# Editing a minibinder against an Rrf2 family regulator

The surface this binder covers is a mostly helical face of an Rrf2 family transcriptional regulator from Rubrobacter, together with neighbouring loops. The binder has 74 residues and starts without a reliably predicted pose. All structures and outcomes here are computed, and none has been confirmed by experiment.

Target sequence, possibly a single domain: MKLELSSEGRYALRALVYLARVADRGDLVTADRISAEAVVPRRLLARVMAKLVRAGLVESIEGRGGGSHLALPPDKVSLRDAVEAVEGPFEITHCIMQQRPCGHGRPCALHDAWTEGQNAILQELGTKTLADFSSQAPHFH

Starting binder: DLEDAFLSILRRILRRIARIVRRFLRRFRRRRRRRGDGDGDDDEEEAAALAAFAAQFFYRYRFLRRLLLGDDDQ

Modelled complex:
Amino acid sequence: MKLELSSEGRYALRALVYLARVADRGDLVTADRISAEAVVPRRLLARVMAKLVRAGLVESIEGRGGGSHLALPPDKVSLRDAVEAVEGPFEITHCIMQQRPCGHGRPCALHDAWTEGQNAILQELGTKTLADFSSQAPHFH
Amino acid sequence: DLEDAFLSILRRILRRIARIVRRFLRRFRRRRRRRGDGDGDDDEEEAAALAAFAAQFFYRYRFLRRLLLGDDDQ
């Protein structure tokens, strides 16, 4: 099931980067333009954009003259924020051994290693923002 | 380009995870060897958890790679 959403993650990031690139204009961007410029299949774009709106990363305005834009400045949207909007939170509070929250006495040594690994993932995903991707020579094919 | 930037982040994540796993496995093997006569339940539980730990990192790596790059192994 989650494997079917992997394309959504890539397309969501493309849409966000494009919206970040044009954010300074202040204009609303139509779905047709996002599909064309970010190279996102139009049929998938609606579902992707709905997730980004629910996560608070995009605002969409319906009707004639409507469109979409980033809800936050590009330098306030990290790669972690983008990934979590599509795939859900990365927080893992379950013990690997028991598939339930760790809360029964002292955690085992494996809990510490797992927490360190999870924190490393979150730290690396937090090192870049949409501004970092939109300000460098970004090209879509 | 955008794809190269994501691959750079992914490679850094993989290097950090590999270091954490290797450090833990090295401690686990050293402790088990020196104990030799350790009390069963805790050591067996830790070994099973270590196997699950490695599997979880491998599943997360494939998930992150597919999410960022869109490639599908299957």

## Design 1: L to E at position 69

Is this edit to the binder's second helix neutral for predicted binding?

Result: Yes, about neutral. Neither version has a trustworthy pose, so contacts offer no explanation. The start remains the running best.

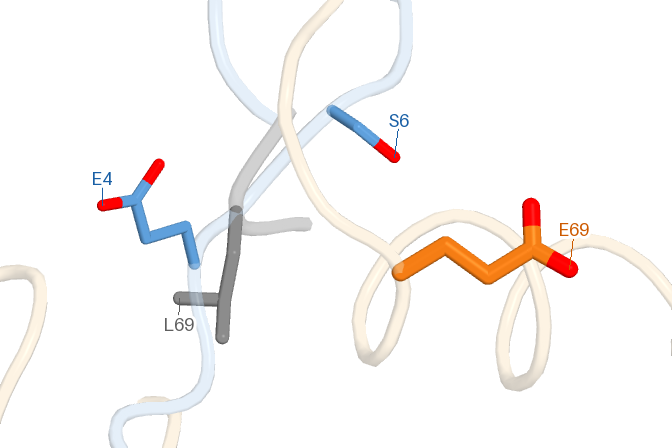
L to E at position 69 near target E4 and S6, with the old binder overlaid on the new pose; close-ups show old side chains gray, new ones orange and target residues blue. The close-ups each come from a single predicted structure, whose polar contacts are dashed; a bond that most other predictions lack is treated as absent in the text.

## Design 2: R to H at position 12, L to Q at position 69

Does this variant retain less predicted affinity than the running best?

Result: Yes, it retains less. The edits, one in each helix, leave the pose uncertain and the loss unexplained. Both are dropped.

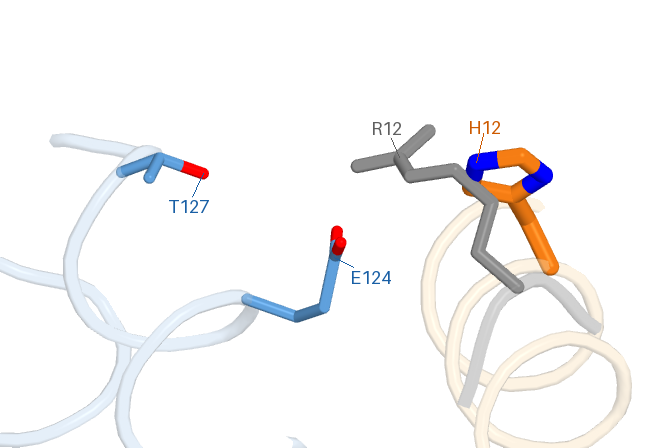
R to H at position 12, with target E124 and T127.

## Design 3: R to M at position 66, L to F at position 68

Do these edits give the target a stronger predicted partner?

Result: No, a roughly equivalent one. In the second helix, binder M66 now meets target S6 and binder F68 meets target M1, but neither edit is kept.

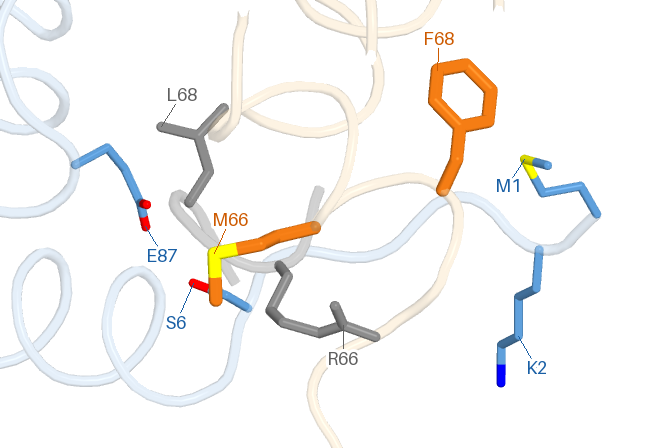
The edits at positions 66 and 68 near target M1, K2, S6 and E87, with the old binder overlaid on the new pose.

## Design 4: R to Y at position 60

Would this edit count as affinity-maturing in the model?

Result: Yes, predicted affinity rises greatly. A defined pose emerges, with binder Y60, in the second helix, against target L3, W114 and I121. These nonpolar neighbours plausibly suit arginine poorly. This becomes the running best.

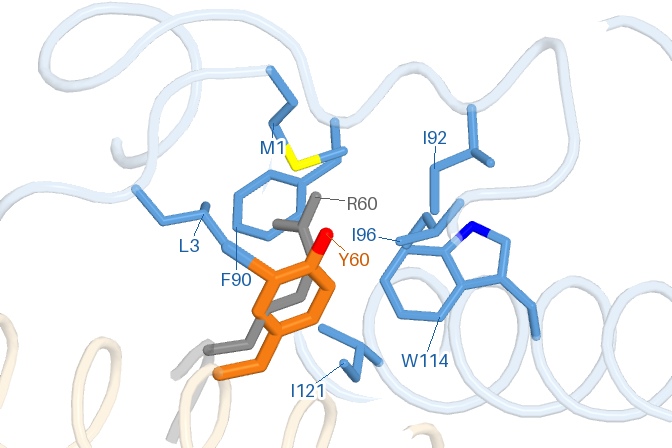
R to Y at position 60, among target L3, F90, W114 and I121.

## Design 5: L to M at position 2, F to K at position 63

Is this pair bad news for predicted binding?

Result: No, good news: it rises. At the start of the first helix, binder M2 keeps leucine's contact with target F133 and adds V17. Binder K63 trades phenylalanine's packing on target L3, E4, L5 and E87 for a salt bridge to E87. Either could be responsible, and both carry forward.

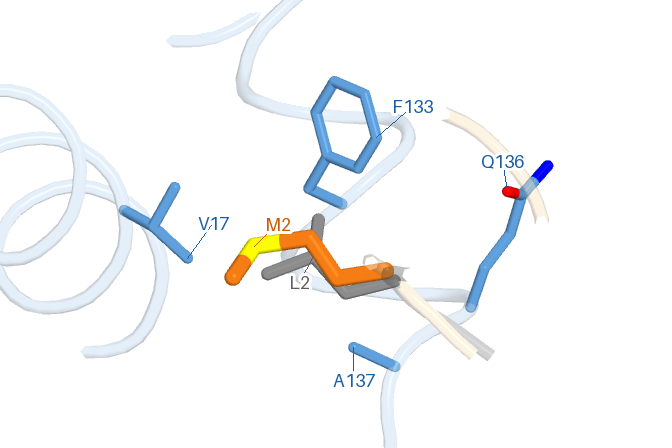
L to M at position 2, with target V17 and F133.

## Design 6: R to K at position 16, F to W at position 53, Y to F at position 60, R to E at position 66

Are these edits neutral for predicted binding?

Result: No, they are strongly detrimental. Binder K16 keeps arginine's polar bonds but no longer packs against target E124. Binder W53 loses target L110, and binder E66 loses a faint touch on target S6. Binder F60 exchanges target W114 for L3, E4, L5 and I121. Blame cannot be separated, and all are discarded.

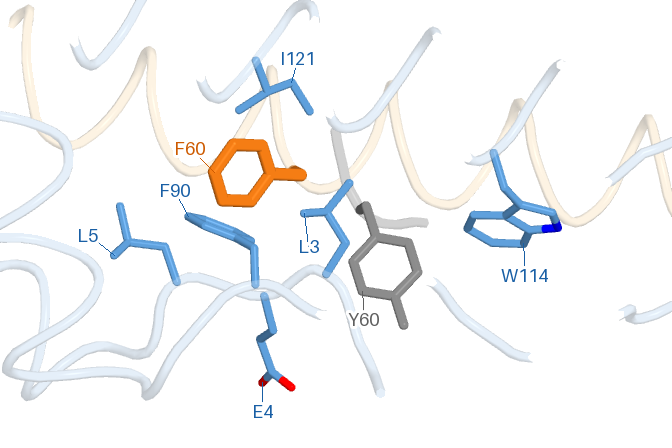
Y to F at position 60, with target L3, F90, W114 and I121.

## Design 7: A to M at position 5, A to I at position 52, F to L at position 53, Q to G at position 56

Does this variant retain less predicted affinity than the running best?

Result: No, it holds more. Binder M5 adds target D132 to its contact with F133. Where alanine only grazed target I96, binder I52 nestles against I96, M97 and L110. Binder L53 keeps target L110, A113 and W114, while binder G56 largely withdraws from target I96 and W114. Fuller nonpolar packing may explain the gain, and the whole set is kept.

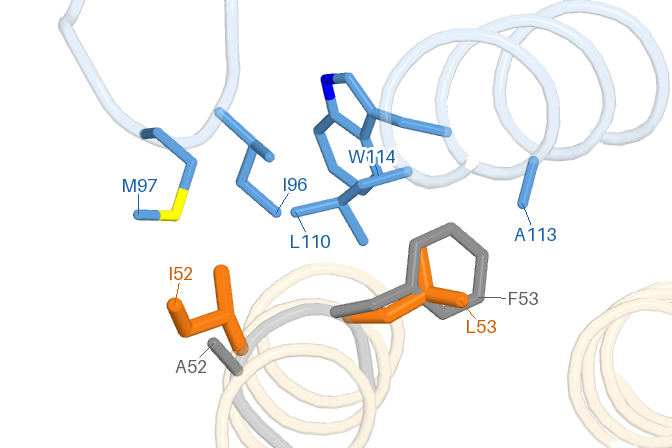
A to I at position 52 and F to L at position 53, with target I96, M97, L110 and W114.

## Design 8: I to L at position 13, I to V at position 17, G to I at position 56, L to E at position 67

Do these edits give the target a stronger predicted partner?

Result: No, a far weaker one, with no dependable pose. Previously, binder I13 and I17 rested on target I121, and binder L67 lay against target G9, L13, V83, V86 and E87. A negative charge there could be costly, though reshaping the isoleucines or crowding position 56 might be too. None is kept.

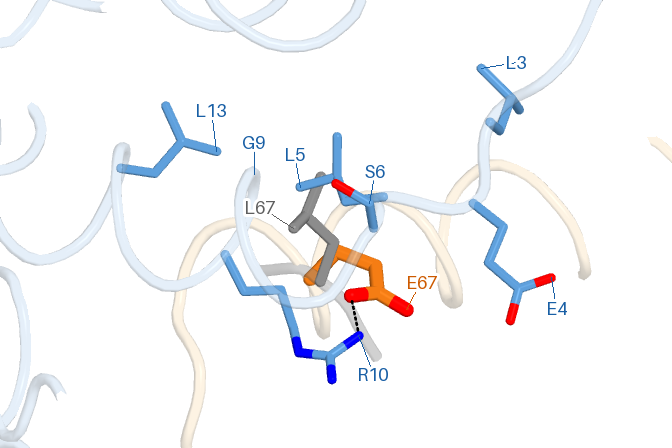
L to E at position 67, with target G9, R10 and L13.

## Design 9: R to I at position 16, F to A at position 57

Would this pair count as affinity-maturing in the model?

Result: No, it sharply erodes predicted affinity. Binder I16 still touches target A120 but cannot make arginine's hydrogen bond to Q123 or salt bridge to E124. Binder A57 hardly reaches target W114, whereas phenylalanine covered W114 and G117. Both losses may matter, and the pair is dropped.

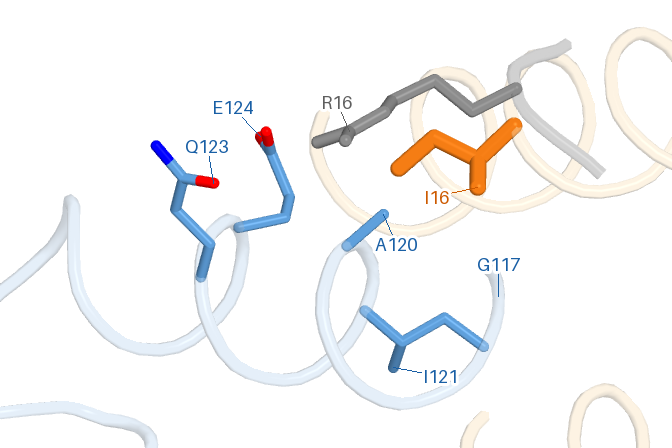
R to I at position 16, with target A120, Q123 and E124.

## Design 10: I to F at position 17, R to D at position 23, L to K at position 64, D to G at position 72

Are these edits bad news for predicted binding?

Result: Yes, it suffers badly, and the pose becomes unreliable. Binder D23 puts an acid where arginine paired with target E116. Binder F17 adds bulk where isoleucine met target I121, and binder K64 brings charge where leucine brushed target V83 and L125. Loop position 72 had no stable contact. The cause is unresolved, and the running best stands.

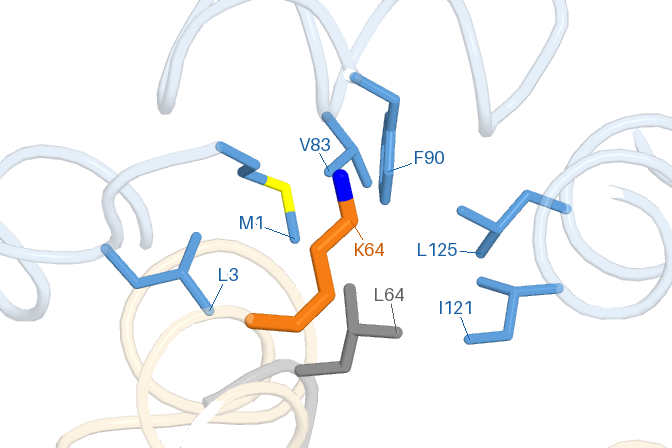
L to K at position 64 near target V83, I121 and L125, with the variant overlaid on the earlier pose.

## Design 11: R to E at position 23, L to N at position 67

Is this pair neutral for predicted binding?

Result: No, it is detrimental. Binder E23 loses the salt bridge to target E116, as expected of like charges. Binder N67 hydrogen-bonds to target E87 but gives up leucine's packing on L13, V83 and V86. The new bond apparently cannot offset the losses, and neither edit stays.

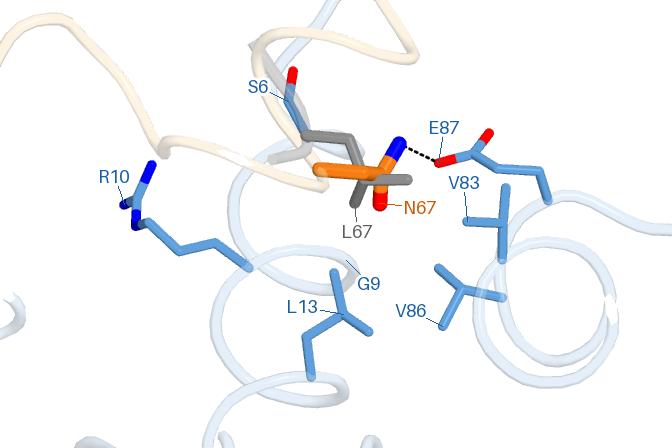
L to N at position 67, with target G9, L13, V83 and E87.

## Design 12: M to F at position 5, F to Y at position 6, Y to F at position 59, L to I at position 67

Does this variant retain less predicted affinity than the running best?

Result: Yes, it retains less. Binder F5 exchanges target D132 for K128, binder Y6 loses target L79, and binder F59 settles closer to target L3. Binder I67 keeps only target V83 and E87, hinting that shape matters as well as hydrophobicity. The set is discarded.

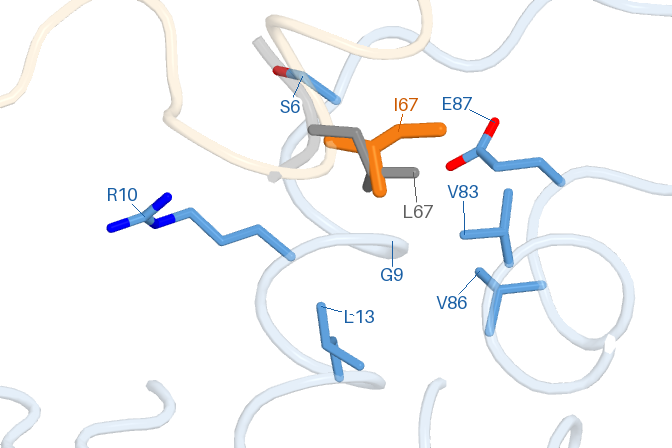
L to I at position 67, with target L13, V83, V86 and E87.

## Design 13: F to N at position 57

Does this edit give the target a stronger predicted partner?

Result: No, a weaker one. Binder N57 still contacts target W114 and G117 and even adds a hydrogen bond to Q118. A small amide probably covers this patch less well than an aromatic ring. Phenylalanine stays.

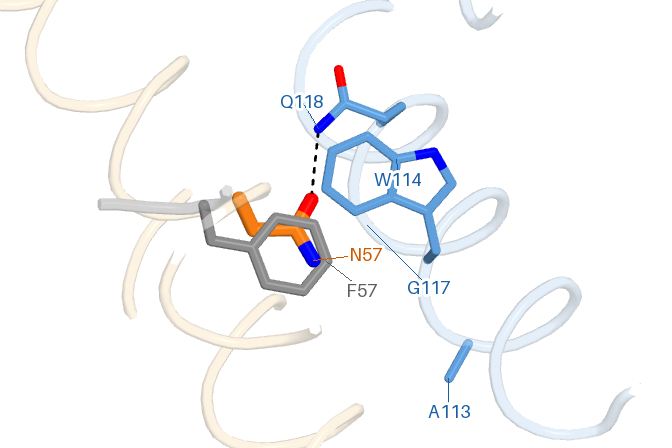
F to N at position 57, with target W114, G117 and Q118.

## Design 14: L to K at position 68

Would this edit count as affinity-maturing in the model?

Result: No, it erodes predicted affinity. Binder L68 only skimmed target L13 and L79, and lysine instead grazes target R10, a like charge. Binder L67 also loses target V86 and E87, so the cost may be indirect. Leucine stays.

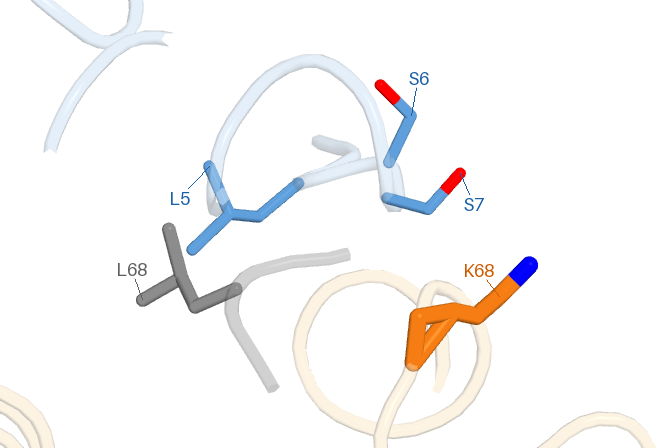
L to K at position 68 near target L5, S6 and S7, with the old binder overlaid on the new pose.

## Design 15: I to N at position 17, L to K at position 67

Is this pair bad news for predicted binding?

Result: Yes, it suffers heavily, and no convincing pose remains. Polar side chains replace the binder's nonpolar contacts with target I121 and the L13 and V83 patch. Either could unseat the binder, and both are dropped.

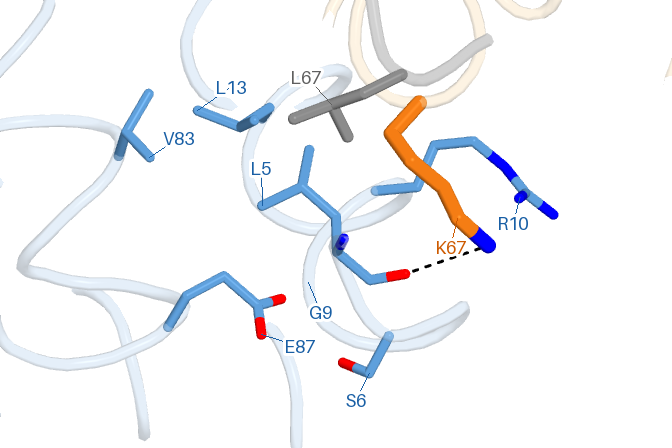
L to K at position 67, with target R10, L13, V83 and E87.

## Design 16: D to S at position 1, F to I at position 6, R to K at position 23, Y to E at position 60

Are these edits neutral for predicted binding?

Result: No, they are beneficial. Binder S1 brushes target Q136 and A137, where aspartate made no lasting contact. Binder I6 keeps target F133 and swaps L79 for L13, while binder K23 preserves the salt bridge to target E116. Binder E60 keeps target W114 and adds M1, so Design 4's gain may owe more to removing arginine than to adding a ring. No single edit earns the credit, and all are kept.

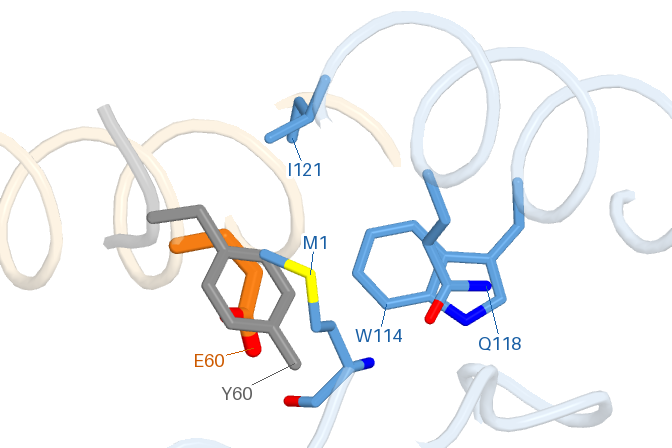
Y to E at position 60, with target M1, W114, Q118 and I121.

## The resulting binder

Design 16 is the overall best, with a confidently modelled interface and far better predicted binding than the start.

Final binder: SMEDMILSILRRILRRIARIVRKFLRRFRRRRRRRGDGDGDDDEEEAAALAILAAGFFYEYRKLRRLLLGDDDQ

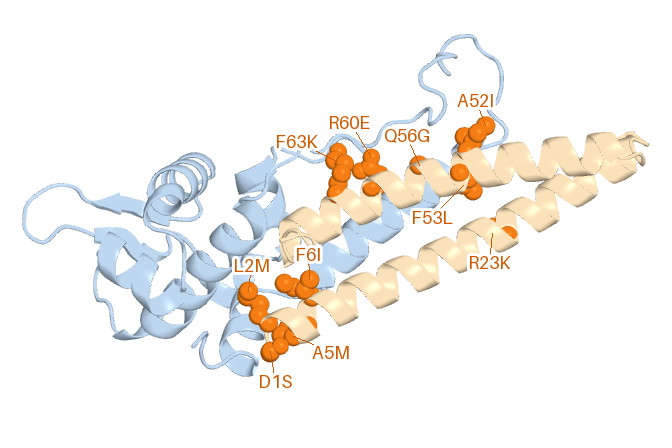
The final complex, with the target pale blue, the binder pale orange and side chains that differ from the start as orange spheres.

## What this target wants

The predictions favor nonpolar packing from both helices, bordered by matched charges. On the first helix, binder M2, M5 and I6 gather around target F133, and binder I13 and I17 cover target I121. Binder I20 and F24 rest on target A113. Along the edge, binder R12 and R16 pair with target E124, and a positive residue at binder position 23 pairs with target E116.

On the second helix, the predictions favor aliphatic residues at binder positions 52 and 53 against target L110, phenylalanine at 57 against target W114, and leucines at 64, 67 and 68 against target L125, V83 and L79, respectively. Binder position 60 accommodates tyrosine or, alongside other edits, glutamate.

Single edits argue against arginine at binder position 60, asparagine at 57 and lysine at 68. Acids at 23 and replacements of binder R16, I17 or L67 also look unfavorable, though these were only tried in combination. In these models, a new hydrogen bond does not make up for lost nonpolar packing.